Minibinder design against an alphaproteobacterial cyclic nucleotide-binding domain

An arginine projected from a strand at one side of the site, across from helices rich in methionine, leucine and phenylalanine. The target was a cyclic nucleotide-binding domain-containing protein from Alphaproteobacteria, and the binder was a three-helix protein of 67 residues. All structures and binding outcomes here were predicted by computer, and none was measured.

Target sequence: MEQILVAAATLPVSVLGPRAVLVNEGARTGKLYILKSGDLEVVRDGSTVAAIGDPGSVIGDMSALLDLPHSATVRTRNGAEVHVADDADAFLDAHPAAARHIAKLLAARLHKTTALLVDMRRQAKVREDQVMFDKIFALLE

Starting binder: GDSEIEKLFKKLLKLMYAASSSDSDSDDSMRAISSALYKLMRAYFKSGNIEDAKKAFEFVLAALGRV

This is the structural model for those sequences.
């Protein structure tokens, strides 16, 4: 049982038809969304990059926690029902178990991103490829 | 060239989408994404498009962070 879904049961439910936009890339809502049922997709720079279909999935956690714009558009594929916390901070303050769950989700995402970076650097076994990474990462700094 | 870059980008998108659909212990999925991204960056770099290689890296990092 997902403790996030138990906490979310106290929230209003939004029912969305097919291909409906839940959040737009660049928008800043202060809201948190928790998937109740249905399927969502994540779109960034015009490309679909992820699917979200597991009940209890959390949308907008980074944006709400860091007070940053949403990094991608999230829309339904075939429709969805989502729990909506209009005030993410208030919801998380009221439900410490949900906040702990989100902390675990964020830790897992960080671990995956770190592992990606480490593995890419490991692949650069020859000097030409090492030079490539040095040049690319200098542009990021 | 350009045809190879397009194939690698499409492969990368496919891998990222598949990994998001199957999210319990995704070390193999992340390794596949890492490999595809590495090849795409290398292809851009060899064609002289170092800025595009940088953008590909940023795109994947942002997509993995998702909303």
């Amino acid at each position: 049982m997902e403790q996030i879904l138990v906490a979310a049961a106290t929230l209003p439910v939004s029912v969305l038809g097919p291909r409906a936009v839940l959040v737009n890339e660049g928008a800043r809502t202060g809201k948190l969304y928790i998937l109740k049922s249905g399927d969502l997709e994540v779109v960034r720079d015009g490309s679909t990059v992820a699917a979200i279909g597991d009940p209890g999935s959390v949308i907008g956690d980074m944006s709400a926690l860091l007070d940053l714009p949403h990094s991608a558009t999230v829309r339904t594929r075939n429709g969805a029902e989502v729990h909506v916390a209009d005030d993410a901070d208030a919801f998380l303050d009221a439900h410490p178990a949900a906040a702990r769950h989100i902390a675990k989700l964020l830790a897992a995402r960080l671990h995956k991103t770190t592992a990606l970076l480490v593995d890419m650097r490991r692949q650069a076994k020859v000097r030409e490829d090492q030079v490539m990474f040095d040049k690319i990462f200098a542009l990021l700094e | 060239g350009d045809s190879e870059i397009e194939k690698l980008f499409k492969k990368l998108l496919k891998l990222m989408y598949a990994a998001s659909s199957s999210d319990s212990d995704s070390d193999d999925s992340m390794r596949a994404i890492s490999s595809a991204l590495y090849k795409l960056m290398r292809a851009y770099f060899k064609s002289g498009n170092i800025e595009d290689a940088k953008k590909a890296f940023e795109f994947v990092l942002a997509a993995l962070g998702r909303v």

The binder's first helix lay along target residues S47 to A51. Its second and third helices covered a hydrophobic patch, with binder L37, M41 and F57 meeting at target M120, and the third also reached that arginine, target R44. Each trial made replacements in the template, meaning the best design up to that point.

Trial 1 replaced G with K at position 65 and V with Y at position 67, and this variant's binding was predicted to be far weaker than the template's. In the binder's tail, G65 had grazed target M62 and R109, and V67 had grazed target M62 and S71. The variant could not be placed with confidence, so its contacts were unknown. Crowding, or a lysine near the positive R109, may have contributed.

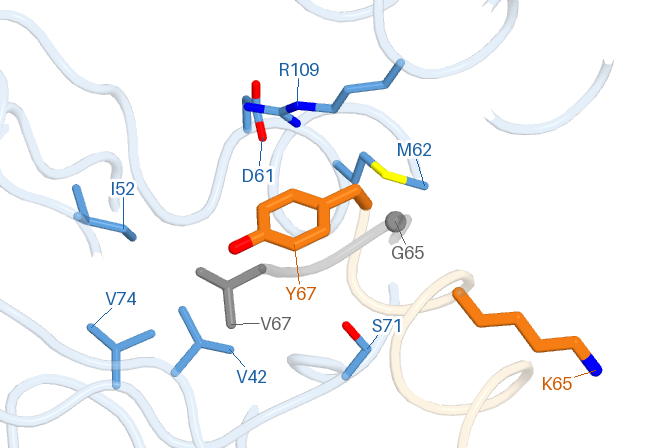
G to K at 65 and V to Y at 67, overlaid on the template's pose near target M62, S71 and R109, with old side chains gray, new ones orange and target residues blue. In every panel, a dashed line is a polar contact in that particular model; the description keeps to bonds found in a majority of the models.

Carrying S to N at position 35 and L to Y at position 61, the trial 2 design was expected to bind much as the template did. On the second helix, N35 turned a faint contact with target Q123 into a hydrogen bond. On the third, Y61 kept the leucine's contact with target T113 and added L117. The extra contacts brought no evident benefit, and neither replacement was kept.

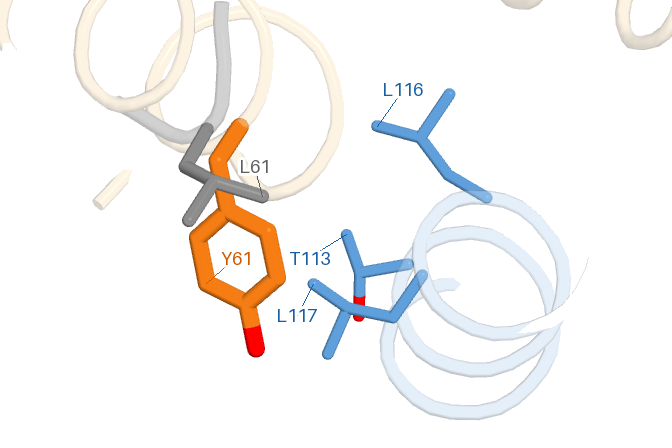
L to Y at 61, with target T113, L116 and L117.

In trial 3, the binder bearing F to Y at position 45 and A to I at position 62 outperformed the template by a wide margin in predicted binding. Y45, on the second helix, lay against target M132 and K135 as the phenylalanine had. I62, on the third, kept the contact with target R44 and reached S71, while binder E58 gained a salt bridge to R44. The larger aliphatic side chain plausibly filled space beside the strands, though neither replacement was tested alone. This design became the template.

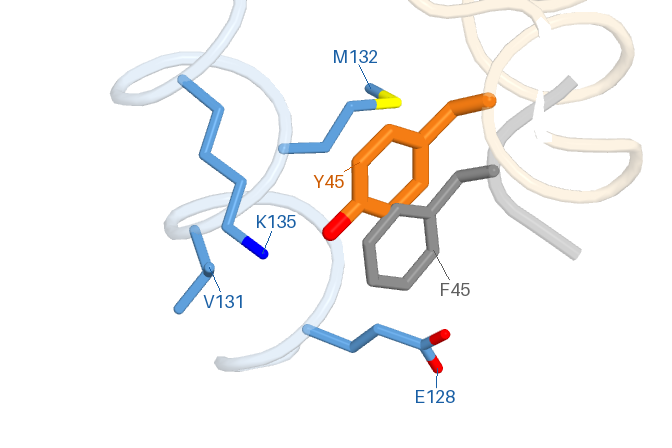
F to Y at 45, with target E128, V131, M132 and K135.

With Y to E at position 17, Y to M at position 45 and A to V at position 63 in trial 4, the modelled hold on the target loosened greatly. Binder E17 formed a salt bridge with target R77 but gave up the ring's packing across T48, A50 and A51. Binder M45 kept target M132 and lost K135, while V63 still met target V49. One ion pair was probably poor compensation for two aromatic rings.

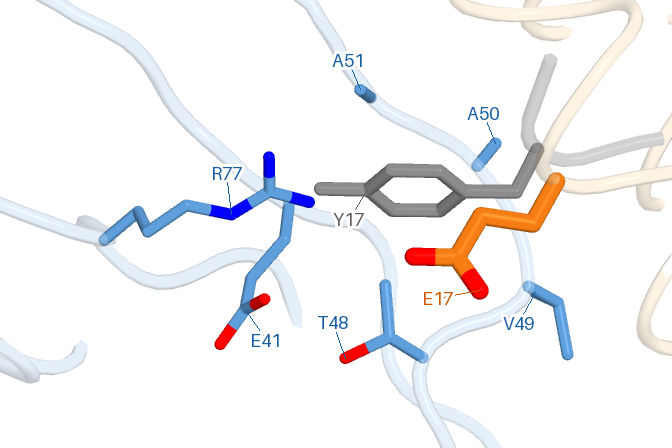
Y to E at 17, with target T48, A50, A51 and R77.

Trial 5 assessed F to W at position 9, and computed binding was weaker than the template's. F9, on the first helix, had only brushed target S47, and the tryptophan found no lasting contact. The salt bridge from binder E58 to target R44 also disappeared, suggesting that the larger ring disturbed how the helices sat.

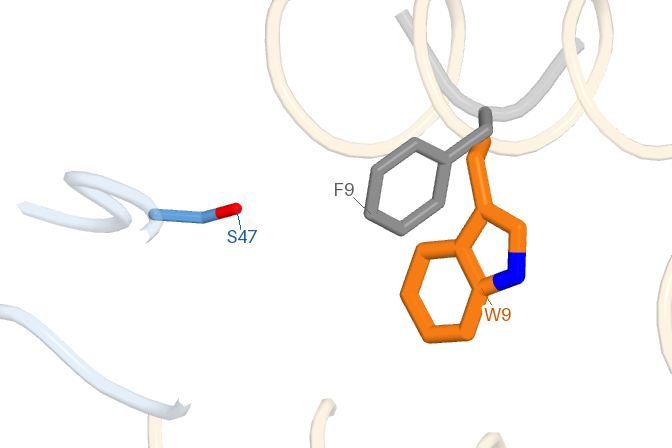
F to W at 9, with target S47.

Carrying E to D at position 58 and L to V at position 61, the trial 6 design was predicted to be a weaker binder. E58 had paired with target R44 and rested against L140, and the aspartate, one carbon shorter, did neither. Position 61 stayed in marginal contact with target T113, so lost reach at 58 seemed the likelier cause.

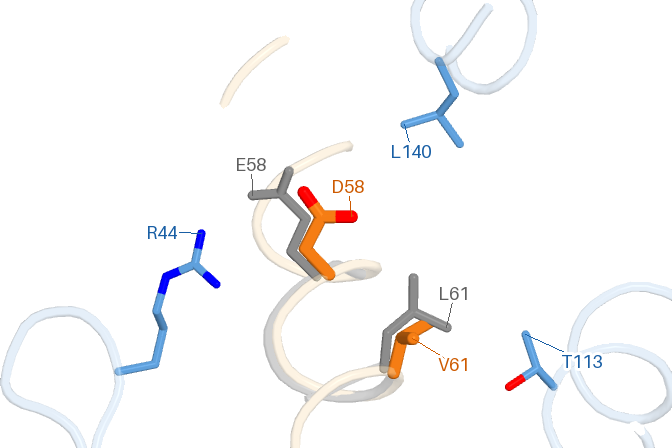
E to D at 58 and L to V at 61, with target R44, T113 and L140.

The trial 7 binder, bearing S to T at position 35 and I to E at position 50, performed like the template in the predictions. T35 hydrogen-bonded to target Q123. On the third helix, E50 traded packing against target K135, I136 and L139 for a salt bridge with K135. The polar gains may have offset the lost packing, and the template stayed.

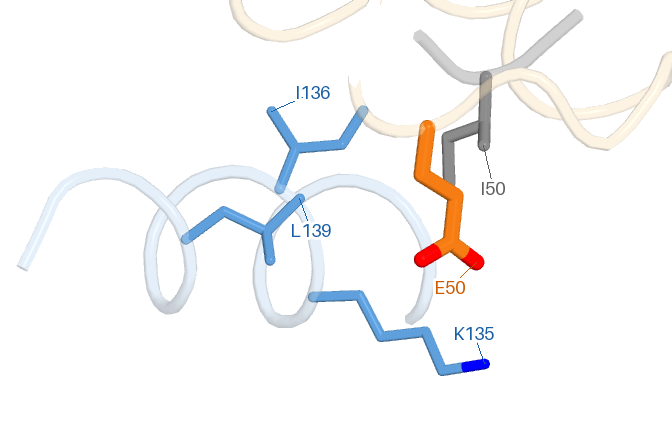
I to E at 50, with target K135, I136 and L139.

With F to Q at position 59 in trial 8, the predicted hold on the target tightened. The phenylalanine, on the third helix, had lain against target R44, D45 and V49. Glutamine kept R44 and V49 and added a hydrogen bond to the backbone of R44. An amide apparently suited this strand, with its available backbone groups, better than a nonpolar ring. The replacement was carried forward.

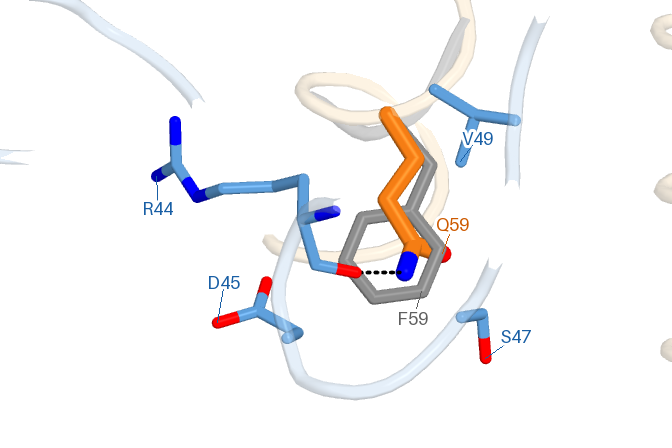
F to Q at 59, with target R44, D45, S47 and V49.

Trial 9 assessed Y to F at position 38, A to F at position 63 and R to H at position 66, and binding was computed to be stronger than the template's. Binder F38 lost the hydrogen bond to target D129 but extended its packing to M132 and F133. Binder F63 only skimmed target V49 and A50. In the tail, R66 had sat close to the like charge of target R109, whereas H66 packed against it and hydrogen-bonded to target T113 and, through backbone, to S71. Less repulsion and more nonpolar contact could both have helped. All three replacements entered the template.

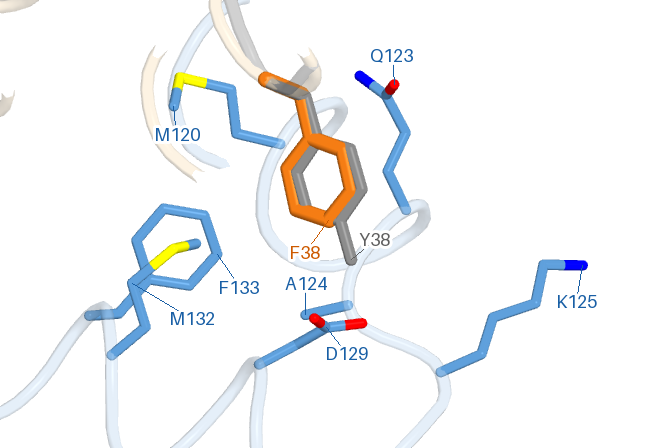
Y to F at 38, with target Q123, A124, D129, M132 and F133.

Carrying K to R at position 46, the trial 10 design was expected to bind no differently from the template. The lysine, on the second helix, had no regular partner, and the arginine formed a salt bridge with target E128. Ion pairs at an interface's rim compete with water, which may explain why this one added nothing.

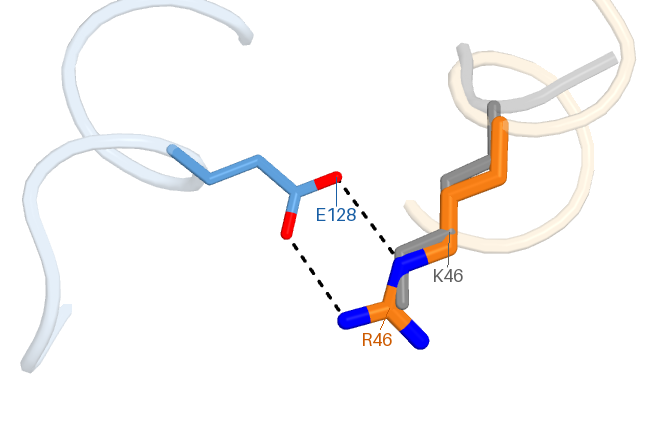
K to R at 46, with target E128.

In trial 11, the binder bearing V to S at position 67 fell far below the template in predicted binding. The terminal valine had lightly touched target V42, G60, M62, S63, S71 and V74. Serine held no stable contact, and the binder shifted on the target. Such light contacts did not readily explain so large a drop.

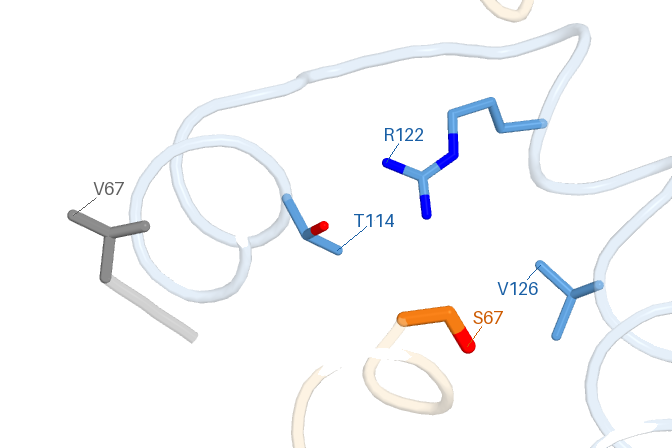
V to S at 67, with the template overlaid on the variant's pose and target T114, R122 and V126 drawn.

With I to E at position 50 alone in trial 12, the modelled hold was about unchanged. This time the glutamate made no salt bridge, resting against target I136 and losing K135 and L139. The position therefore seemed tolerant with or without the ion pair, and isoleucine stayed.

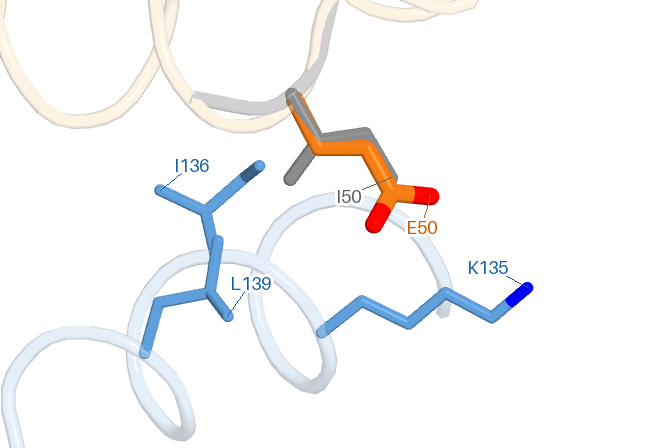
I to E at 50, with target K135, I136 and L139.

Trial 13 assessed L to F at position 13, S to P at position 20 and F to V at position 63, and predicted binding was far weaker. Binder F13 lost target S47, and V63 made only faint contact with target V49. Binder S20 had packed against target A50 and A51 and hydrogen-bonded to the A51 backbone, all of which proline lost. Proline has neither a hydroxyl nor a backbone NH and may have distorted the first helix, but its share of the loss was not isolated.

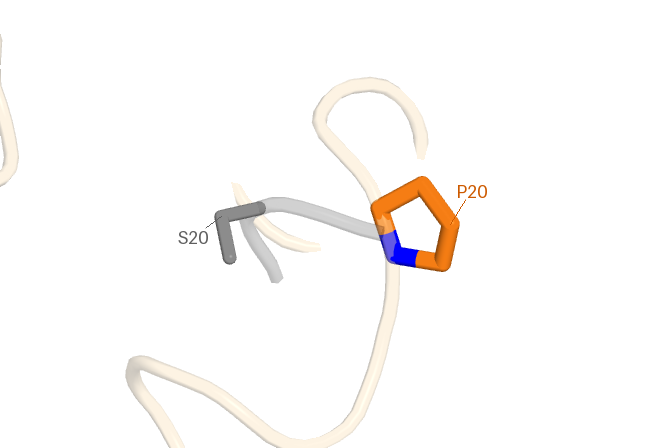
S to P at 20, with the template overlaid on the variant's pose and no target residue near enough to draw.

Carrying E to D at position 58, F to M at position 63 and G to I at position 65, the trial 14 design was expected to bind more weakly. Binder M63 settled against target V49 and A50, and I65 added packing with target M62 and R109 while keeping the backbone hydrogen bond. However, D58 lost the salt bridge to target R44, as in trial 6, and binder I62 lost its contact with R44. These losses probably outweighed the new packing.

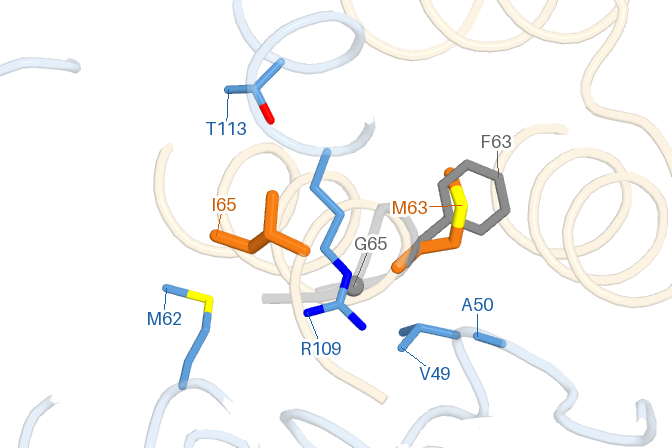
G to I at 65 and F to M at 63, with target V49, A50, M62 and R109.

The trial 15 binder, bearing L to Y at position 13 and I to E at position 62, underperformed the template in the predictions. Y13 still met target S47. Binder E62 kept the contacts with target R44, V49, S71 and A72, adding a salt bridge to R44 and a hydrogen bond to S71. Stripping water from a carboxylate in this partly nonpolar spot may have cost more than those bonds returned, although the tyrosine could also have been responsible.

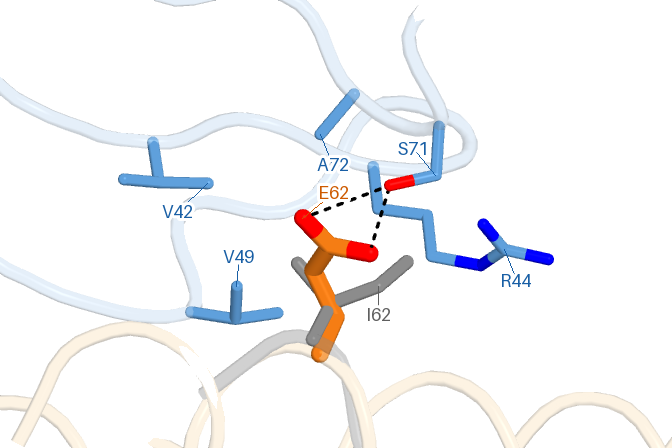
I to E at 62, with target V42, R44, V49, S71 and A72.

With F to L at position 57 and V to S at position 67 in trial 16, the computed hold stayed about level. Binder F57 had spanned target L117, M120, F137 and L140, while leucine reached only F137. Binder S67 now grazed target R109 and K112. The contacts did not explain why this pair was tolerated when the serine alone had fared so poorly, and neither replacement was kept.

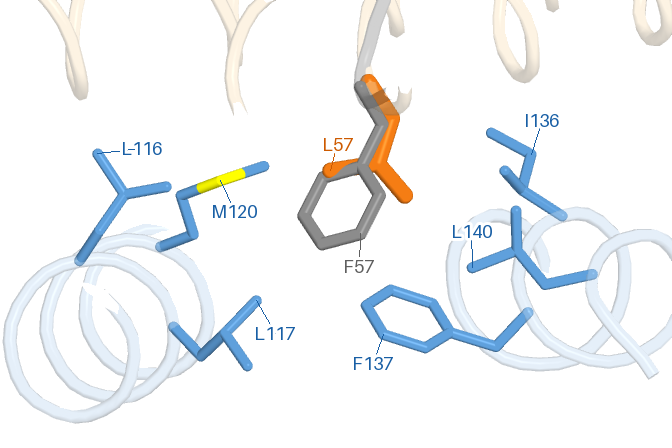
F to L at 57, with target L117, M120, F137 and L140.

Trial 17 assessed S to A at position 22, and predicted binding was on par with the template's. Neither side chain, in the loop after the first helix, made lasting contact with the target, so removing the hydroxyl presumably mattered little.

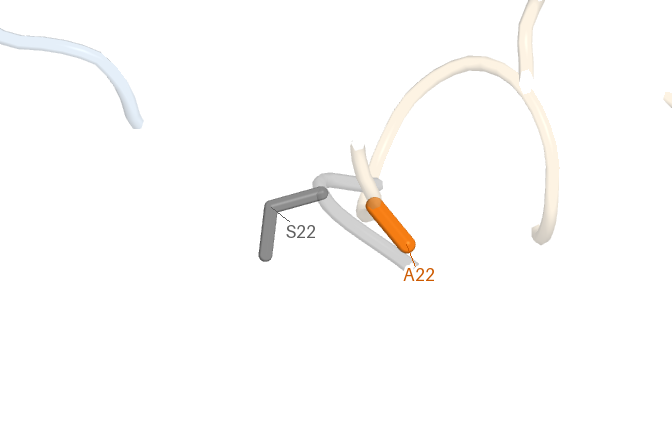
S to A at 22, with no target residue near enough to draw.

The best design overall came from trial 9, with a confidently modelled interface and far stronger predicted binding than the start. It carried Y to F at position 38, F to Y at 45, F to Q at 59, A to I at 62, A to F at 63 and R to H at 66.

Final binder: GDSEIEKLFKKLLKLMYAASSSDSDSDDSMRAISSALFKLMRAYYKSGNIEDAKKAFEQVLIFLGHV

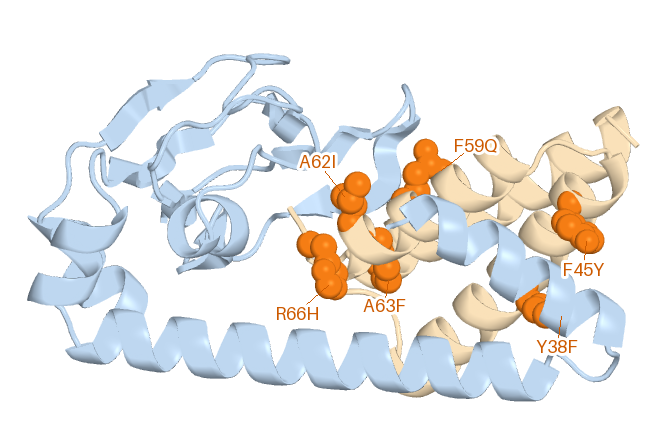
The final complex, with the target pale blue, the binder pale orange and side chains that differ from the start as orange spheres.

The predictions favored nonpolar cover of target M120, M132, F133 and I136, supplied by binder L37, F38, M41, Y45 and F57, though leucine at 57 passed in one pairing. Around target R44, they favored a glutamate long enough to form a salt bridge at binder position 58, an amide bonding to the backbone at 59 and a branched hydrophobic side chain at 62. The best designs also kept an aromatic ring at 17 and a serine at 20 along target T48 to A51, and the final one had histidine at 66 beside target R109. Of the retained replacements, only glutamine at 59 was tested alone.

The predictions argued against tryptophan at binder position 9 and serine alone at 67 and, less directly, against glutamate at 17 or 62, proline at 20, aspartate at 58 and bulky residues at 65. They gave no reason to pursue extra polar contacts at the rim from positions 35, 46 or 50.